# Side-chain requirements for an antibody Fv against a RusA-like endonuclease

This site on a RusA-like Holliday junction resolvase from Clostridia poses a mixed chemical problem. A helix displays a tryptophan and a glutamate among several basic residues, while neighbouring loops expose backbone groups. A binder must cover the nonpolar surface while compensating the polar groups from which it displaces water.

Target sequence: MVTFTIPGRPVPKQRPRTGRNGRIYTPKKSRSYEETVGWAGKQVFKNPYDGPVKLQVNVYLSAPGGDLDNYVKSIQDGLNGIAWRDDRQVTRLKAGLFVRPGVKERAEVVVQELRNEPPR

Starting Fv: VH: EVQLVESGAEVKKPGSSVKVSCKASGDYDYGPFLSWVRQAPGQGLEWMGGIIEVINYENYAQKFQGRVTITADESTSTAYMELSSLRSEDTAVYYCARFPLGKDAPGGDNTDKEVWGQGTTVTVSS VL: QSALTQPASVSGSLGQSVTISCTGSSSIVGGYSYVSWYQQHPGKAPNLMIYDTNRASGVSNRFSGSKSGNTASLTISGLQAEDEADYYCSSITANFRLVFGGGTKLTVL

Binder residues carry the prefix H: (heavy chain) or L: (light chain), and target residues carry none. Numbering is sequential along each chain. All structures and binding outcomes here are predictions from modelled interfaces rather than measurements.

Initially, H:I55 lies against G8, R9 and Y33, and L:Y32 covers K42 to K46. Between them, H:L101, L:Y34, L:I92 and L:F96 surround W39. Each mutant is compared with the reference, the best design so far.

## 1. H:V54→Y/L:Y32→K/L:S33→Q

In the computational screen, H:V54→Y/L:Y32→K/L:S33→Q is predicted to weaken binding. H:Y54 adds contact with K28, but L:K32 only grazes Q43, giving up the tyrosine's broad packing and its hydrogen bond to the K46 backbone. The bond from L:S33 to Q43 also disappears. These light-chain losses plausibly outweigh the heavy-chain gains.

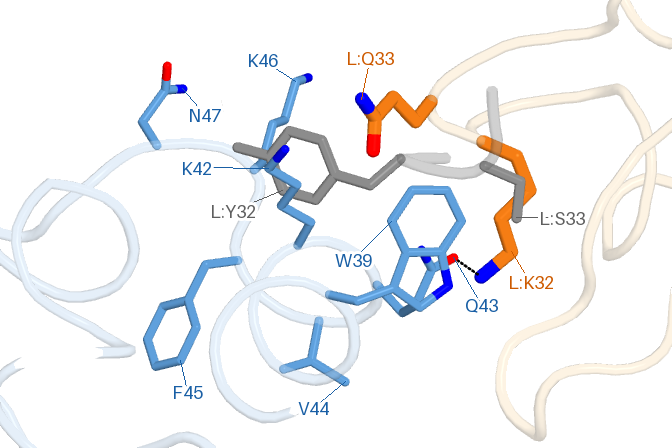
L:Y32→K/L:S33→Q beside K42, Q43 and K46, with old side chains gray, new ones orange and target residues blue. Dashes in these pictures mark polar contacts in a single prediction; a bond that most other predictions lack is treated as absent in the text.

## 2. H:G102→Y/L:Y51→E

Under H:G102→Y/L:Y51→E, predicted affinity goes down. Where glycine hardly reaches E35, H:Y102 packs against it and forms a backbone hydrogen bond. Framework residue L:51 makes no stable target contact in either form. The contacts do not explain the decline.

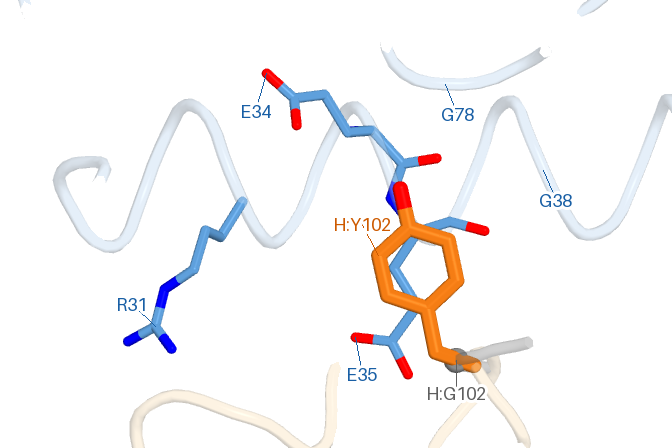
H:G102→Y near R31, E34 and E35.

## 3. H:I55→Y/H:L101→K

In the presence of H:I55→Y/H:L101→K, modelled binding appears greatly diminished. In the reference, H:I55 pairs its backbone with that of R9, and H:L101 rests on E35 and W39. The mutant cannot be placed reliably, so its contacts are unknown. Crowding by tyrosine and the cost of burying lysine are both possible causes.

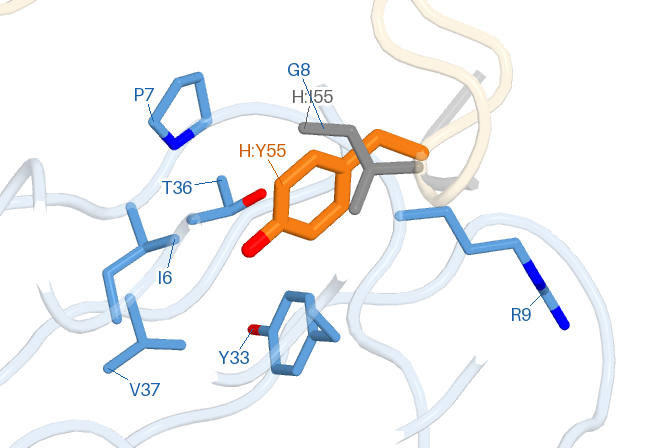
H:I55→Y, laid onto the reference pose, near G8, R9 and Y33.

## 4. H:I55→V/L:Y32→R/L:F96→L

The combination H:I55→V/L:Y32→R/L:F96→L weakens computed affinity. H:V55 keeps the backbone bond to R9 but no longer packs against that residue. L:R32 retains only K46 of the tyrosine's partners, and L:L96 holds W39 while releasing P7 and T36. Thinner packing at all three positions may outweigh gains elsewhere, including a salt bridge from H:D29 to R31.

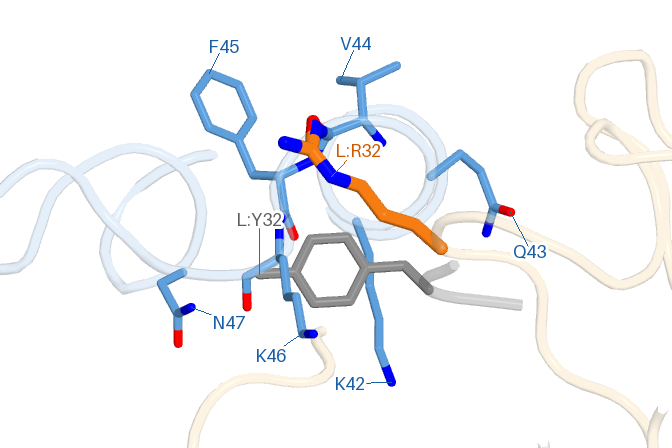
L:Y32→R beside the target segment K42 to N47.

## 5. H:P32→H/H:I55→Y

Applied to this binder, H:P32→H/H:I55→Y yields a much looser predicted complex. H:P32 only brushes S32 in the reference, whereas H:I55 is closely engaged. No dependable pose emerges for the mutant. The tyrosine shared with mutant 3 is a natural suspect, although histidine may also contribute.

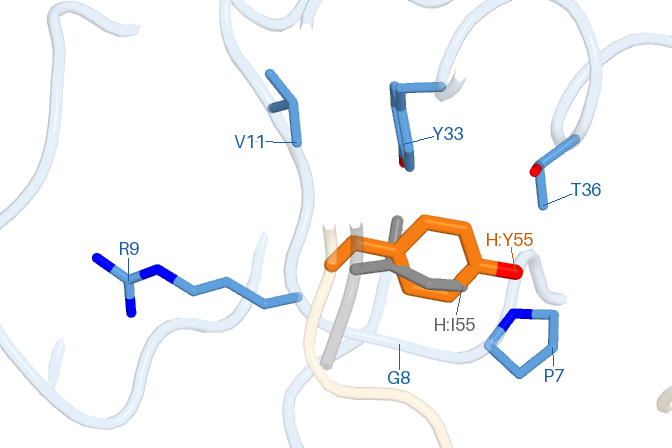
H:I55→Y near G8, R9, V11 and Y33.

## 6. H:I55→W/H:L101→V/H:T111→Y

The screen predicts that H:I55→W/H:L101→V/H:T111→Y weakens binding severely. Two packing residues change together with H:T111, which just reaches R31, and the resulting pose is uncertain. Three mutants with an aromatic at H:55 have now fared similarly, suggesting limited room between G8, R9 and Y33, though none isolates that mutation.

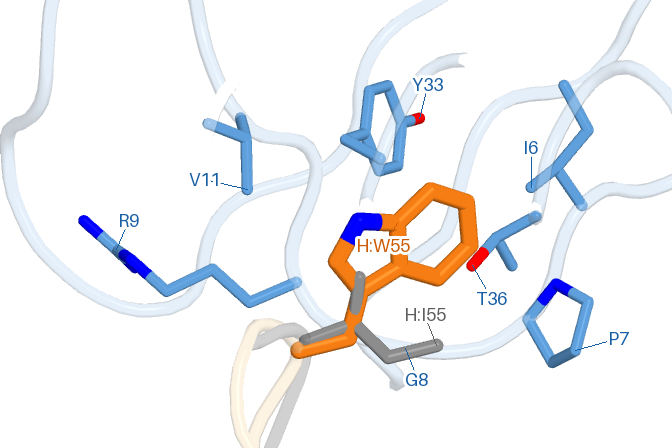
H:I55→W, laid onto the reference pose, near G8, R9 and Y33.

## 7. L:Y32→S/L:T93→A

Under L:Y32→S/L:T93→A, predicted affinity holds roughly steady, and the starting design remains the reference. Serine exchanges the tyrosine's contacts for hydrogen bonds to the K42 and F45 backbone. Position L:93 stays marginal, while L:S33 and L:A94 lose their contacts with Q43. Polar bonds at the helix end may therefore compensate for lost aromatic packing.

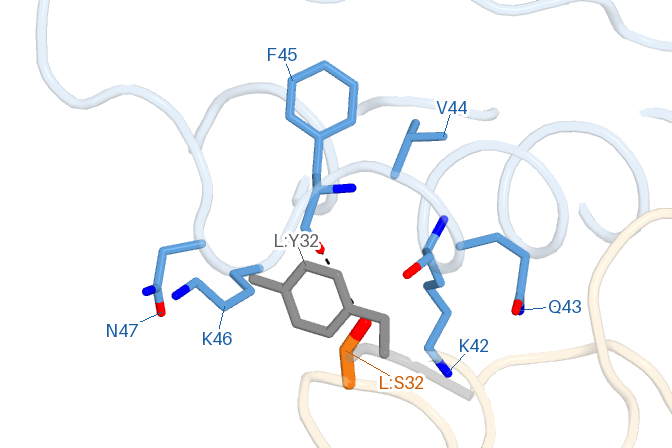
L:Y32→S beside K42, F45 and K46.

## 8. H:T111→V/L:Y32→N/L:I92→M

With H:T111→V/L:Y32→N/L:I92→M present, modelled binding appears enhanced, and this mutant becomes the reference. Like serine, L:N32 trades ring packing for bonds to the K42 and F45 backbone, and its short amide plausibly suits the groups left unpaired where a helix ends. L:M92 preserves contact with W39, while H:V111 has no stable target partner.

Elsewhere, H:Y30 gains a backbone hydrogen bond to K28 and H:P32 settles against S32 and E35, although L:S33 releases Q43 and L:F96 releases T36. No single mutation can be credited.

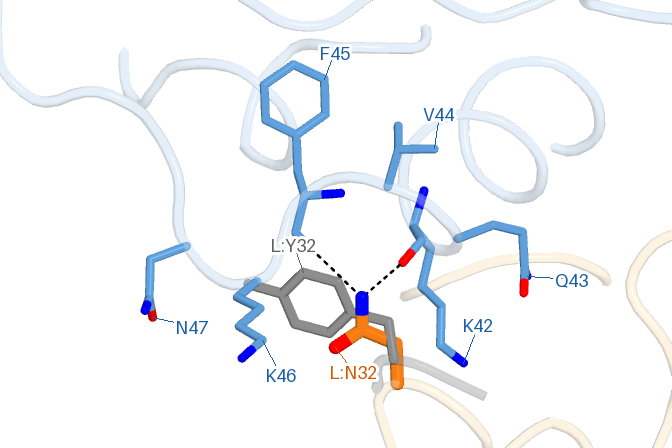
L:Y32→N beside K42, F45 and K46.

## 9. L:N32→Y/L:M92→A

The pair L:N32→Y/L:M92→A lowers computed affinity. The restored tyrosine lies against Q43, F45 and K46 but lacks the asparagine's bonds to the backbone. L:A92 still meets W39, though alanine offers less nonpolar surface than methionine. Either change could account for the result.

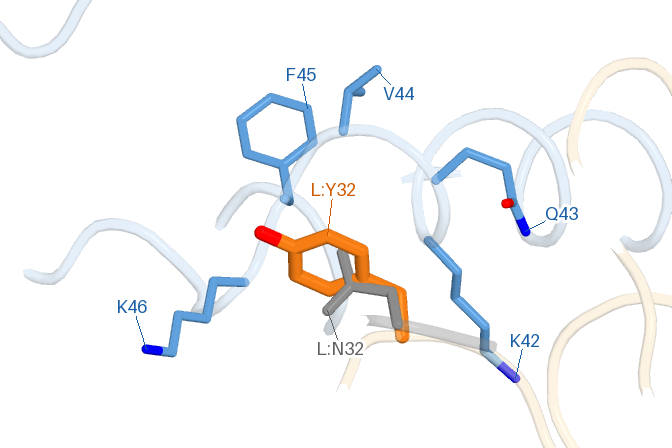
L:N32→Y beside the target segment K42 to K46.

## 10. H:Y30→E/H:P32→L

Introducing H:Y30→E/H:P32→L is expected to yield a looser binder. Despite its complementary charge, H:E30 scarcely contacts K28, and the backbone bond at this position is lost. H:L32 gives up the proline's packing against S32 and E35, and H:L101 loses a backbone bond to E35. The shape of this heavy-chain loop may matter more than added charge.

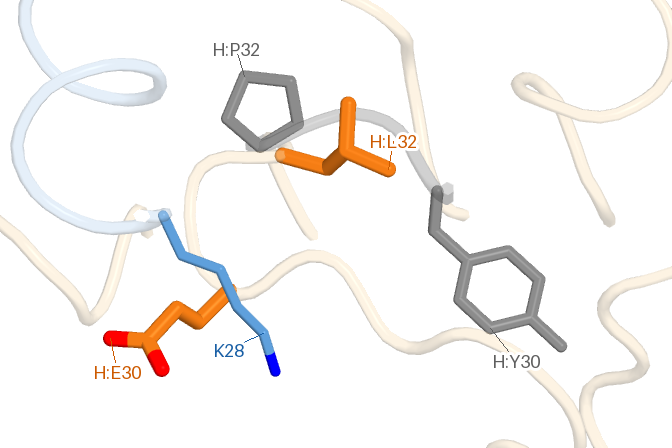
H:Y30→E/H:P32→L near K28, with the reference binder laid onto the mutant pose.

## 11. H:N56→R/L:M92→I

In the screen, H:N56→R/L:M92→I is predicted to strengthen binding, and both mutations pass into the new reference. H:R56 packs against R9, which asparagine only skims. Their like charges lie close, but arginines can stack their flat guanidinium groups, and such contact might offset the repulsion. L:I92 restores the starting residue and keeps contact with W39. Backbone hydrogen bonds also appear from H:Y28 to K28 and from H:G102 to E35, so the source of the gain remains unresolved.

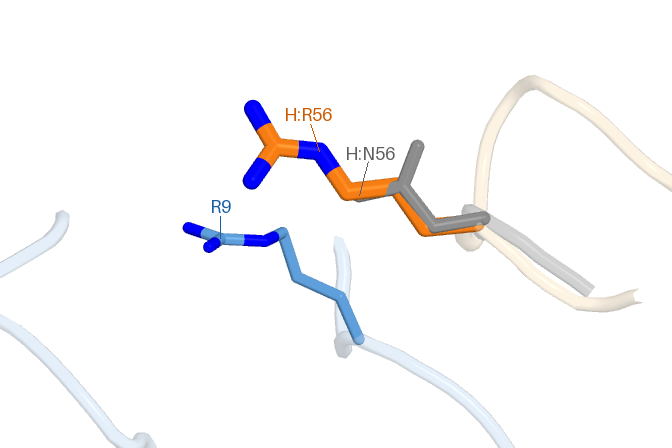
H:N56→R beside R9.

## 12. H:G31→P/L:A94→L

Under H:G31→P/L:A94→L, predicted affinity falls sharply. L:L94 touches Q43 just as alanine does, and neither residue at H:31 holds the target. However, the flanking H:Y30 and H:P32 lose their contacts with K28, S32 and E35. Proline may exclude a loop conformation that glycine permits, although a penalty from the larger leucine remains possible.

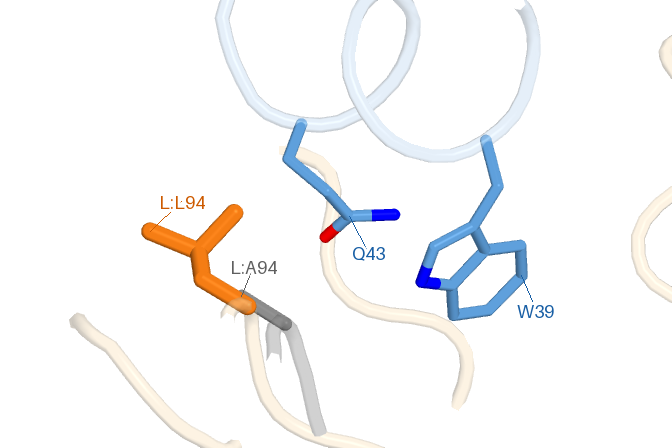
L:A94→L near W39 and Q43.

## 13. H:P32→A/L:Y34→F

In the presence of H:P32→A/L:Y34→F, modelled binding appears strongly diminished. Alanine forfeits the proline's packing against S32 and E35. L:F34 still lies against W39 and K42 but lacks the hydroxyl that bonds to K42. The backbone bonds of H:Y30 and H:L101 also disappear, as does the packing of H:I55 against R9, suggesting that these small changes unsettle the wider interface.

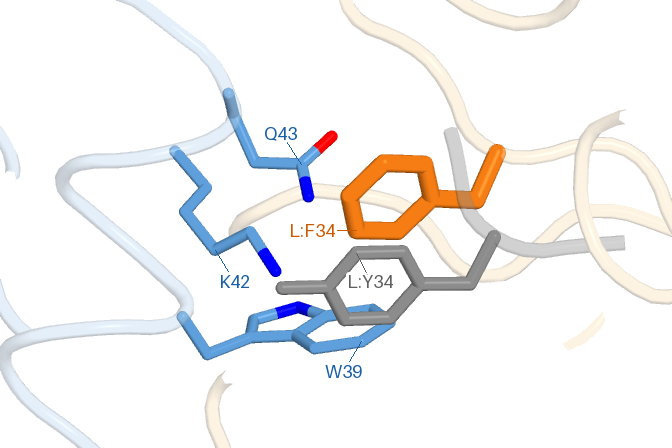
L:Y34→F near W39, K42 and Q43.

## 14. H:G31→P/L:G31→E

The pair H:G31→P/L:G31→E greatly weakens computed affinity. L:E31 gains contact with K46, while H:31 remains without a stable partner. H:Y28 and H:Y30 lose their backbone bonds to K28, and H:P32 leaves S32. The resemblance to mutant 12 supports the inference that proline at H:31 distorts this loop.

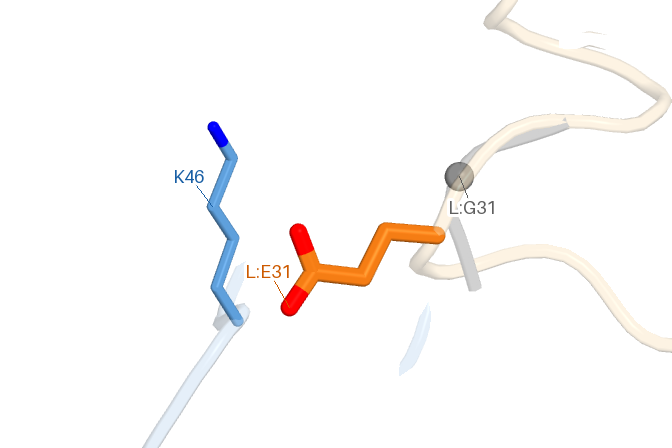
L:G31→E beside K46.

## The final design and what the site favours

Mutant 11 is the best design overall, with predicted binding far stronger than that of the starting Fv. Its net mutations are H:N56→R/H:T111→V/L:Y32→N.

Final Fv: VH: EVQLVESGAEVKKPGSSVKVSCKASGDYDYGPFLSWVRQAPGQGLEWMGGIIEVIRYENYAQKFQGRVTITADESTSTAYMELSSLRSEDTAVYYCARFPLGKDAPGGDNVDKEVWGQGTTVTVSS VL: QSALTQPASVSGSLGQSVTISCTGSSSIVGGNSYVSWYQQHPGKAPNLMIYDTNRASGVSNRFSGSKSGNTASLTISGLQAEDEADYYCSSITANFRLVFGGGTKLTVL

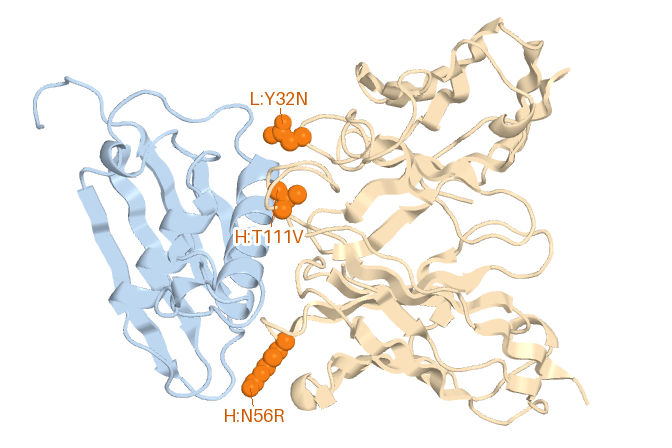
The final complex, with the target pale blue, the binder pale orange and side chains that differ from the start as orange spheres.

Because every mutant combines mutations, preferences at single positions remain inferences. Around W39, the predictions favour nonpolar and aromatic cover from H:L101, L:I92, L:F96 and L:Y34, whose hydroxyl also engages K42. At the helix end, they favour a short polar residue at L:32 that bonds to the K42 and F45 backbone: asparagine accompanies a gain, and serine a neutral result. Beside R9, they favour a branched aliphatic isoleucine at H:55, with a long arginine at H:56. Along K28, S32 and E35, they favour keeping H:Y30, H:G31 and H:P32, apparently for the loop shape that supports backbone bonding and packing.

The predictions disfavour designs with an aromatic at H:55, proline at H:31, a replacement for H:P32, or a long basic side chain at L:32. Designs that add glutamate near the target's lysines also fare worse, so complementary charge alone appears insufficient at this site.